# Designing a minibinder for a Neisseria DUF1934 protein

The surface covered by the binder combines strands bearing aromatic side chains with loops carrying hydrophobic, polar and charged groups. It belongs to a DUF1934 domain-containing protein from Neisseria, and the binder is a helical protein of 94 residues.

Target sequence: MIYSAKLKKMDERIEEFAYFSIENNNLYCFLNCCPMAIEVNKVYNVELDYFIIDEFILEEVNTDESVIIPFERIGNSTQYKITGRLDGNTFTAGNICFEDDALQLEYSYLDGRLITLTVWRLNISVISESV

Starting binder: NLREEYKKRRKKKMLKKNEEEIKKAKEFLEKIAEGESEEAEEELKDLTLEELMRLAAILFEKYQEYKENFGDDDEFLKFLRQLIYAVAEAINKQ

A model of the two together, with the target as the first chain:
Amino acid sequence: MIYSAKLKKMDERIEEFAYFSIENNNLYCFLNCCPMAIEVNKVYNVELDYFIIDEFILEEVNTDESVIIPFERIGNSTQYKITGRLDGNTFTAGNICFEDDALQLEYSYLDGRLITLTVWRLNISVISESV
Amino acid sequence: NLREEYKKRRKKKMLKKNEEEIKKAKEFLEKIAEGESEEAEEELKDLTLEELMRLAAILFEKYQEYKENFGDDDEFLKFLRQLIYAVAEAINKQ
């Protein structure tokens, strides 16, 4: 799925990372694919994915809270806790959809439930500048 | 294809730019393979947040490369995962 993302800031220490605003979420993302020069405050069409090393770190959220934080960066690391709803192979958090067939294969018993998924990083692929 | 060309250039640049972190990664992996994982983990505490983040980025690239070429059962992949977990813990303690 393609989103509009505003480049907020490049990481001054680690050039492969940057801050993007996507669906009102400020996200620290690894530039997985960025075949063009990008500029702060410009808007781009992007794909967003999560990156997992081994197995899912997943927990069910058993209480409906009035405020749900869809993306929580863990300290100063690259890791995120992502809270959203699982529906088949689709995990939706903060108006951002992630597709992962492994979620359907391994966690179908959680269909329709609110879950928190811990991921190693967010990967962003910049497709084009948005007009 | 532009995506593949970008990824190749990024990997090549990362390897050139981070030669010291690559040397450290090899040293840490050797220690883990020799059963000295506690010593490796103690030494990670001496690294700065920037060094740890760069090390993590290198290890993620190596993990992806080995998983794609050798599958999940590769013995070296097990050492890579162990080091990645240790680096993540060190980052979280900063």

All structures and outcomes here are computed, not measured, with changes in binding taken from how a structure predictor rates each interface. Every change is made in the binder, and every contact partner named belongs to the target. Each mutant is built from and compared with the working design, the best so far, which stays in place unless a mutant outranks it.

## Mutant 1

The binder receives phenylalanine in place of Leu2, glutamate in place of Arg10, leucine in place of Gln64 and valine in place of Ile91. Leu2 has no steady partner, Arg10 touches target Phe30 and hydrogen-bonds to the Asn32 backbone, Gln64 meets Phe51, and Ile91 meets Ser77.

The mutant ranks far worse and yields no reliable pose. Reversing the charge at position 10 is one possible cause.

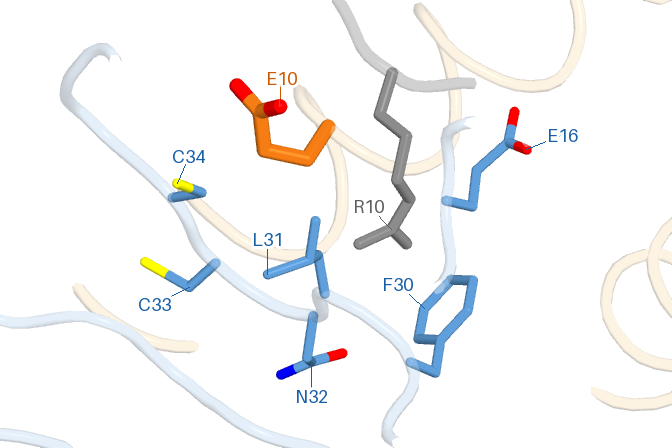
Glutamate in place of Arg10 near target Glu16, Phe30 and Asn32, with the old side chain gray, the new one orange and target residues blue. The close-ups each come from a single predicted structure, whose polar contacts are dashed; the text counts only contacts that most of the models share.

## Mutant 2

Alanine goes in place of Tyr6, which lies along target Asn32 to Pro35, and phenylalanine in place of Tyr63, which touches Ile53 and hydrogen-bonds to its backbone.

Predicted binding is much weaker, and the binder cannot be placed with confidence. Either the missing ring or the missing hydroxyl could be responsible.

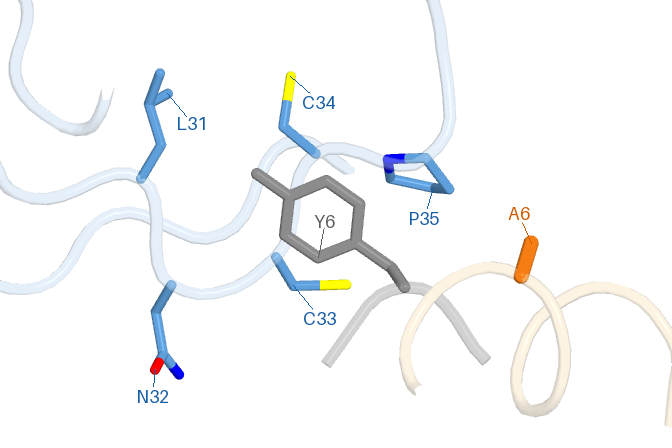
Alanine in place of Tyr6, overlaid on the earlier pose beside target Leu31 to Pro35.

## Mutant 3

Helix 5 takes lysine in place of Tyr85 and glycine in place of Ala88. Both originals rest on target Trp120, and Tyr85 hydrogen-bonds to Asp54.

This pair scores far below the working design, without a dependable pose. Poorer coverage of the tryptophan is a plausible reason.

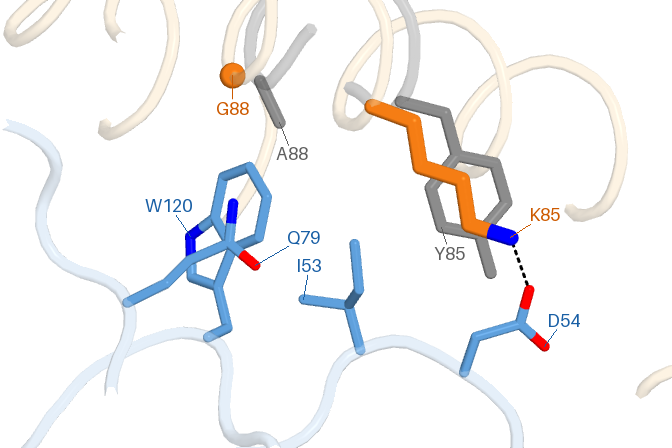
Lysine in place of Tyr85 and glycine in place of Ala88, near target Asp54 and Trp120.

## Mutant 4

Methionine goes in place of Arg3, Lys17 and Arg54, and tyrosine in place of Met53. Arg3 contacts target Cys33, Glu47 and Ser125, Lys17 pairs with Glu15, and Arg54 bonds to the Arg13 backbone. Met53 nestles among Ile14, Tyr28, Ser77 and Thr78.

The modelled interaction gets far weaker and the pose becomes uncertain. Lost salt bridges and crowding at position 53 may both contribute.

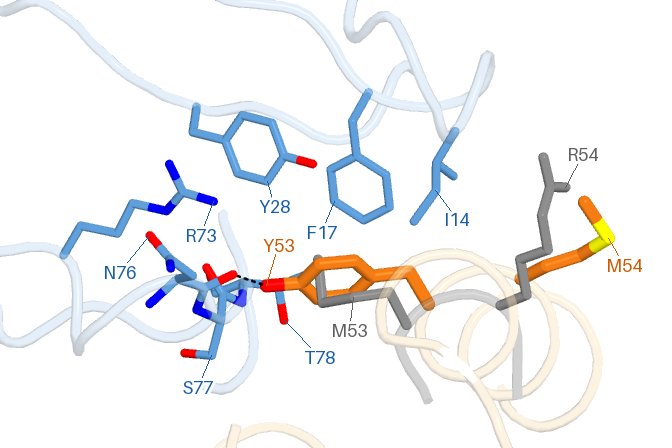
Tyrosine in place of Met53 and methionine in place of Arg54, near target Ile14, Tyr28 and Ser77.

## Mutant 5

This mutant has lysine in place of Glu36, a loop residue without steady contacts, and glutamate in place of Gln64, which touches target Phe51.

It ranks about the same. Lys36 remains unengaged, while Glu64, shaped much like glutamine, still meets Phe51.

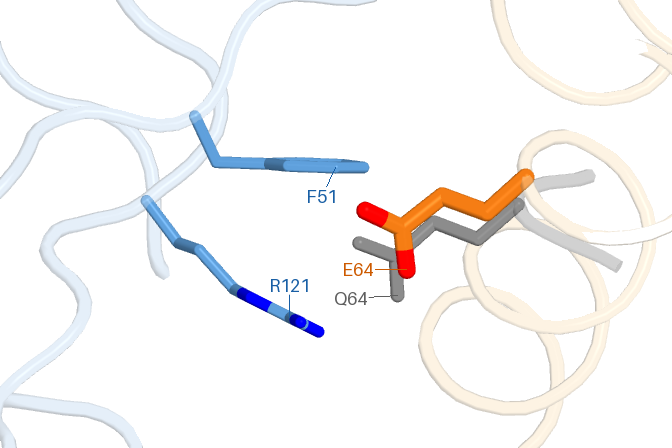
Glutamate in place of Gln64, beside target Phe51 and Arg121.

## Mutant 6

The changes are leucine in place of Arg10, isoleucine in place of Met53, glutamine in place of Lys78 and lysine in place of Arg81. Arg10 and Met53 hold the contacts described above, Lys78 has none, and Arg81 touches target Ile53 and Asp54.

Together they are predicted to diminish binding. Leu10 keeps Phe30 but cannot hydrogen-bond through its side chain, a possible cost. Binder Ile53 reaches only Ile14 and Phe17, and Lys81 forms a salt bridge with Asp54.

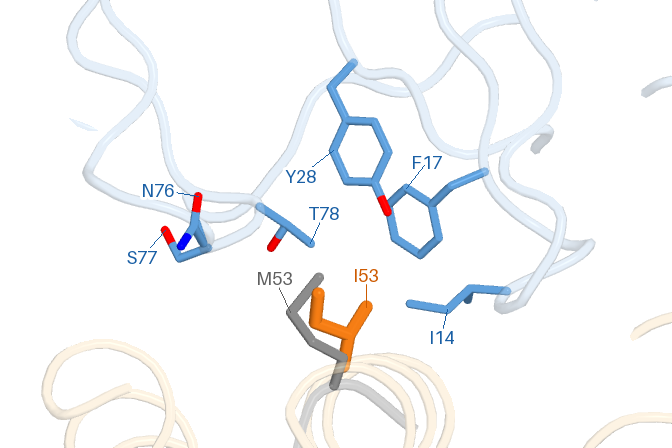
Isoleucine in place of Met53, among target Ile14, Phe17 and Tyr28.

## Mutant 7

Here asparagine stands in place of Lys7, aspartate in place of Glu50 and of Asn92, and leucine in place of Glu61. Glu50 lies against target Arg13, while the others only graze the target.

The mutant scores below the working design. Asn7 engages Cys33 to Pro35, Asp50 pairs with Arg13, and Leu61 meets Phe30. However, binder Arg3 and Tyr6 both leave Cys33, so a shift of helix 1 may offset the gains.

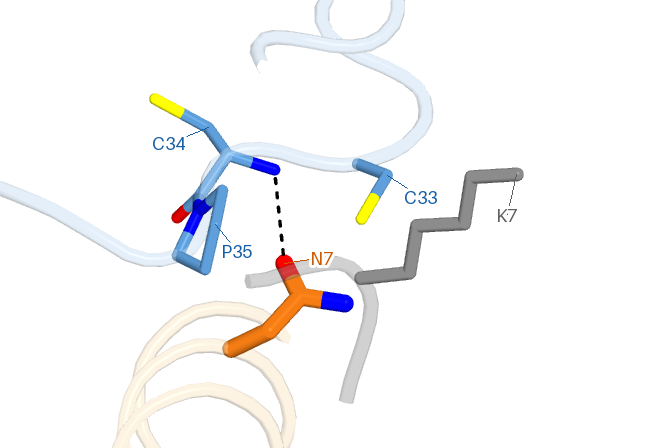
Asparagine in place of Lys7 by target Cys33 to Pro35, with the old binder overlaid on the new pose.

## Mutant 8

Isoleucine goes in place of Leu49, which brushes target Asn76, and glutamate in place of Ile91, which rests on Ser77.

The mutant is predicted to bind much more weakly, with no trustworthy pose. Burying a charge against this loop may be costly.

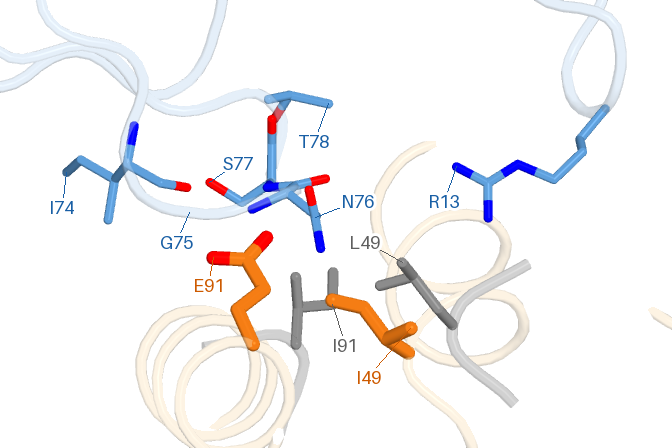
Glutamate in place of Ile91 and isoleucine in place of Leu49, overlaid on the earlier pose near target Asn76 and Ser77.

## Mutant 9

The binder takes leucine in place of Ala57 and threonine in place of Val87. Neither original touches the target steadily.

The modelled interaction gets stronger, and this becomes the working design. Leu57 reaches target Glu16, Phe17 and Phe30, and binder Arg10 gains a hydrogen bond to the Leu31 backbone. Since Thr87 makes no steady contact, filling space beside the aromatic rings is the likelier explanation.

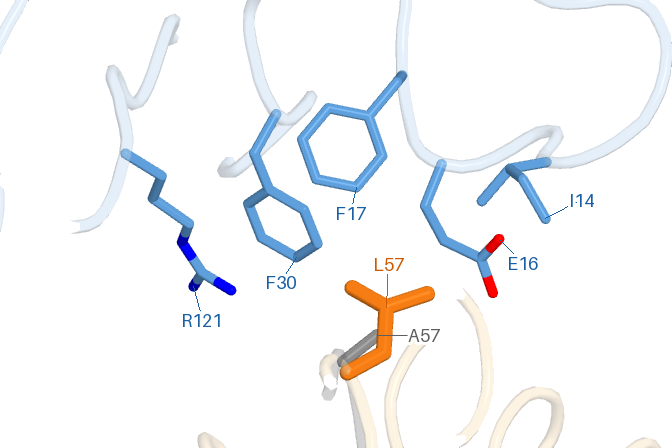
Leucine in place of Ala57, facing target Glu16, Phe17 and Phe30.

## Mutant 10

Helix 1 receives phenylalanine in place of Tyr6, which covers target Asn32 to Pro35, and leucine in place of Lys17, the partner of Glu15.

The result ranks far worse. Phe6 only skims Pro35 and Leu17 has no steady partner, suggesting that the hydroxyl, the charge or both help seat this helix.

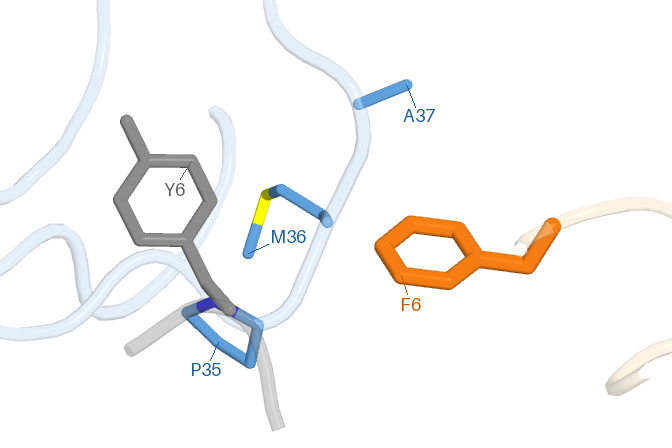
Phenylalanine in place of Tyr6 near target Pro35, with the old binder overlaid on the new pose.

## Mutant 11

Methionine goes in place of Phe60, which contacts target Phe51, Ile53, Trp120 and Arg121, and glycine in place of Ala88, which touches Trp120.

The pair is predicted to boost binding and is carried forward. Met60 keeps all but Ile53, Gly88 hardly reaches Trp120, and binder Tyr85 gains a hydrogen bond to the Ile53 backbone. Slimmer side chains may let the helices settle better. Glycine's presence here also points to Lys85 as the problem in mutant 3.

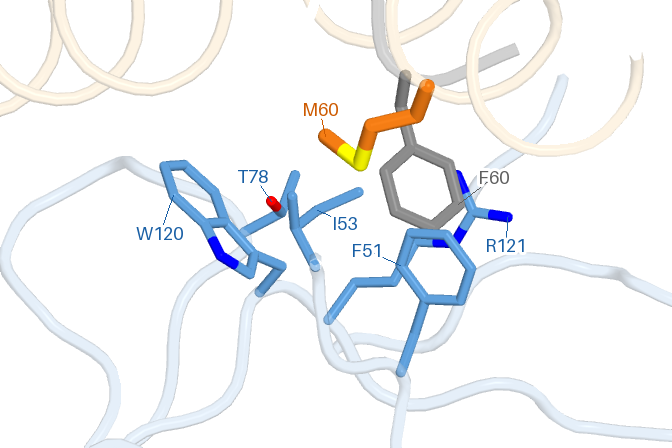
Methionine in place of Phe60, among target Phe51, Trp120 and Arg121.

## Mutant 12

This mutant has histidine in place of Arg10, leucine in place of Met14 and of Gln64, and glutamate in place of Asn92. Arg10 holds target Phe30 and Asn32, Met14 touches Glu16 and Phe30, Gln64 meets Phe51, and Asn92 bonds to Gln79.

It scores far below the working design. Leu64 keeps Phe51 and Glu92 finds Ile74, but His10 and Leu14 reach only Glu16. Their shorter side chains probably loosen the hold on Phe30 and Asn32.

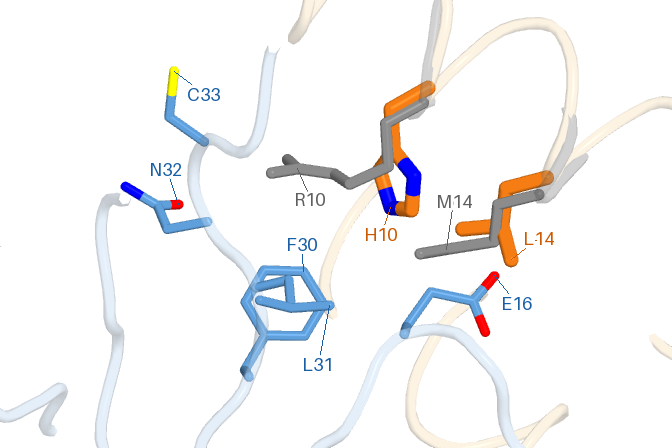
Histidine in place of Arg10 and leucine in place of Met14, near target Glu16, Phe30 and Asn32.

## Mutant 13

Lysine goes in place of Arg54, which bonds to the target Arg13 backbone, and glutamate in place of Gln64, next to Phe51.

Predicted binding is essentially unchanged. Lys54 loses the hydrogen bond while Glu64 adds a salt bridge with Arg121, so the effects may cancel or both be small.

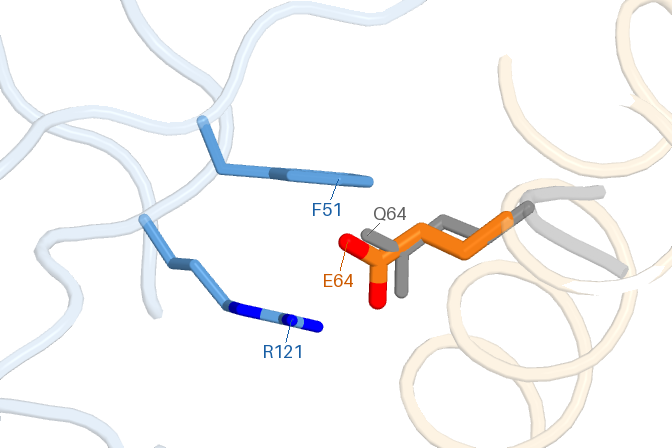
Glutamate in place of Gln64, with target Phe51 and Arg121.

## Mutant 14

The changes are isoleucine in place of Met53, now touching target Ile14 and Tyr28, and alanine in place of Arg81, which touches Ile53 and pairs with Asp54.

The mutant scores about level with the working design. The new isoleucine keeps only Ile14, and Ala81 touches Asp54 without a salt bridge. The lost contacts appear dispensable here.

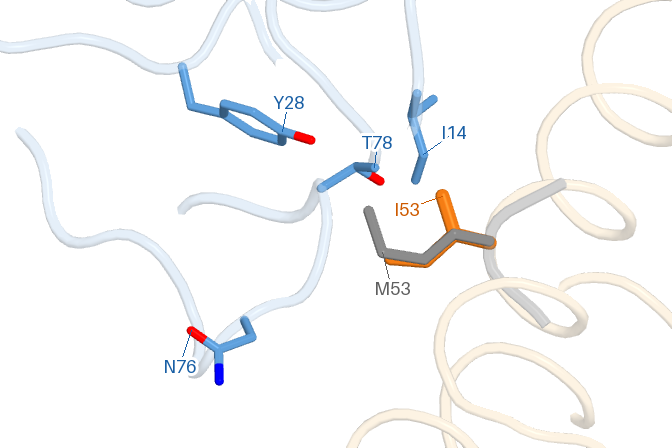
Isoleucine in place of Met53, near target Ile14 and Tyr28.

## Mutant 15

Isoleucine again goes in place of Met53, beside target Ile14 and Tyr28, now with leucine in place of Arg10, which holds Phe30 and Asn32.

The modelled interaction gets weaker. The isoleucine touches Ile14 and Thr78, and Leu10 retains only Phe30. Because mutant 14 tolerates the isoleucine, the loss of arginine's hydrogen bonds is the likelier cause.

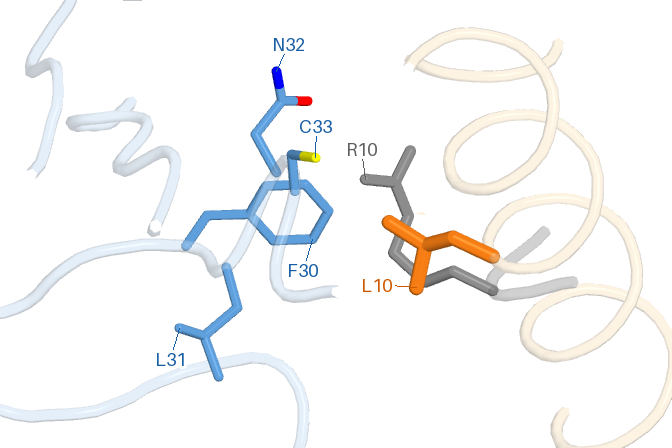
Leucine in place of Arg10, beside target Phe30 and Asn32.

## Mutant 16

The binder takes lysine in place of Arg3, tyrosine in place of Ile22, and valine in place of Ala40 and of Leu57. Arg3 contacts target Cys33 and Glu47, Leu57 contacts Glu16, Phe17 and Phe30, and the others have no steady partners.

This mutant is predicted to bind more tightly and becomes the working design. Lys3 keeps only Cys33 and Val57 only Phe17, while binder Arg10 gains Glu16 and Met53 regains Ser77 and Thr78. The contacts do not clearly explain the improvement.

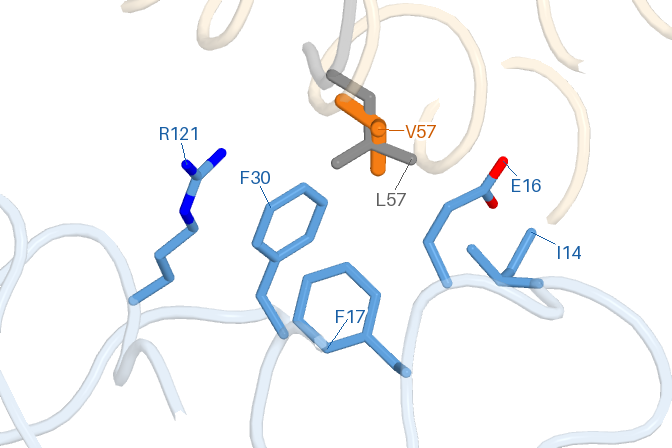
Valine in place of Leu57, near target Glu16, Phe17 and Phe30.

## Mutant 17

Arginine goes in place of Tyr6 and of Lys7, isoleucine in place of Leu49, and glutamate in place of Gln64. Tyr6 bonds to the target Leu31 backbone and covers Asn32 to Cys34. Lys7 grazes Asn32, Leu49 grazes Asn76, and Gln64 meets Phe51.

The mutant ranks far worse. Glu64 pairs with Arg121, but the other new residues make no steady contact, and binder Lys3 and Arg10 lose partners. Without the tyrosine, helix 1 seems to lose its footing.

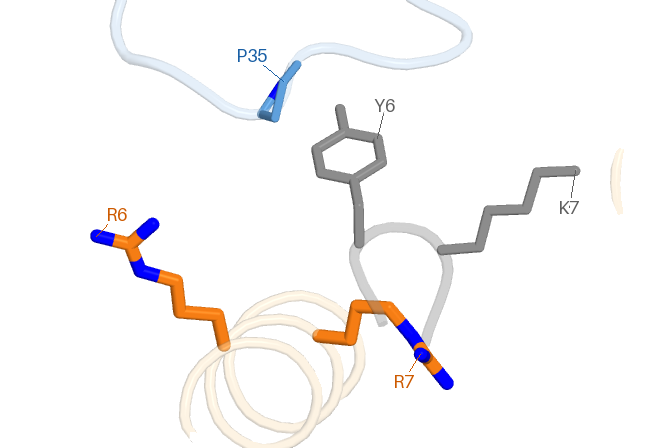
Arginine in place of Tyr6 and of Lys7 near target Pro35, with the old binder overlaid on the new pose.

## Mutant 18

This mutant carries tyrosine in place of Lys3, phenylalanine in place of Met53, and glutamine in place of Glu50 and of Ile91. Lys3 touches target Cys33, Met53 sits among Ile14, Tyr28, Ser77 and Thr78, Glu50 pairs with Arg13, and Ile91 meets Ser77.

The set is predicted to diminish binding sharply. Tyr3 and Phe53 widen their contacts and Gln91 keeps Ser77, but Gln50 trades its salt bridge for a hydrogen bond. Binder Tyr6 also loses its bond to Leu31, so the added bulk may disturb the fit.

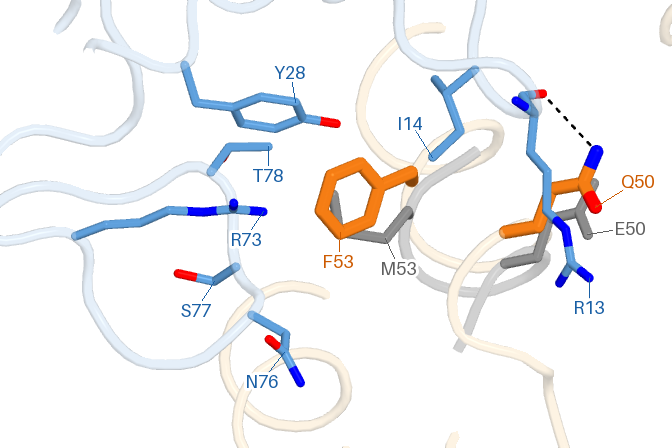
Phenylalanine in place of Met53 and glutamine in place of Glu50, near target Arg13, Ile14 and Tyr28.

## Mutant 19

The changes are asparagine in place of Arg10, histidine in place of Met53, isoleucine in place of Arg54 and tryptophan in place of Glu61. Arg10 contacts target Glu16 and Phe30 to Asn32, Met53 occupies the same niche, Arg54 touches Ile14, and Glu61 meets Phe30 and pairs with Arg121.

The modelled interaction gets much weaker. His53 keeps Ile14 and Ser77 and bonds to the Asn76 backbone, but the other new residues make little or no contact. Losing the polar links at positions 10 and 61 probably contributes.

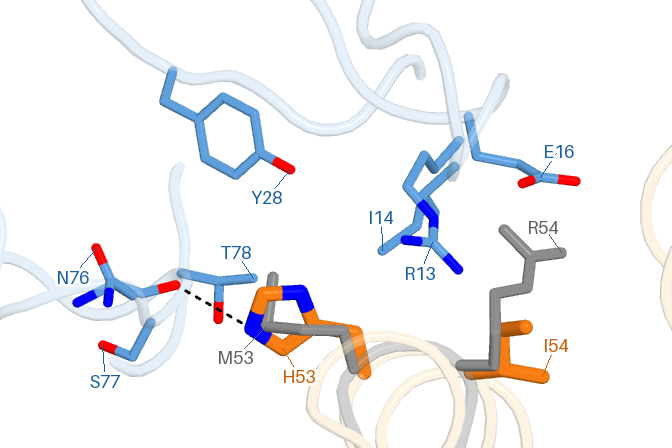
Histidine in place of Met53 and isoleucine in place of Arg54, near target Ile14, Asn76 and Ser77.

## The final design

Mutant 16 is the best overall, ranking far better than the start, with a confidently predicted interface. It carries Lys3, Tyr22, Val40, Val57, Met60, Thr87 and Gly88.

Final binder: NLKEEYKKRRKKKMLKKNEEEYKKAKEFLEKIAEGESEEVEEELKDLTLEELMRLAVILMEKYQEYKENFGDDDEFLKFLRQLIYATGEAINKQ

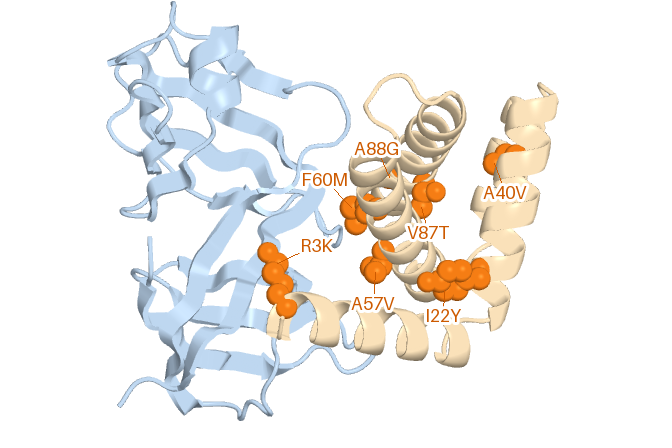
The final complex, with the target pale blue, the binder pale orange and side chains that differ from the start as orange spheres.

## What this target wants

On binder helix 1, the predictions favor tyrosine at position 6 and arginine at 10, which combine packing with hydrogen bonds along target Phe30 to Cys34. Every mutant replacing either ranks worse, though always alongside other changes. Lysines at 13 and 17 complement target Glu15.

On helix 4, they favor an acid at 50 for target Arg13, methionine or isoleucine at 53 for Ile14, and a medium hydrophobic side chain at 57 for Phe17. Flexible methionine at 60 suits Phe51 and Arg121, with Glu61 pairing with that arginine and Tyr63 meeting target Ile53 and Asp54. Position 64 accepts glutamine or glutamate.

On helix 5, they favor keeping Ile84 and Tyr85 against target Trp120 and Ile91 against Ser77. The changes to avoid appear to be rings at position 53, charges at 85 or 91, and any that trade away the hydrogen bonds of helix 1, even for extra contacts elsewhere.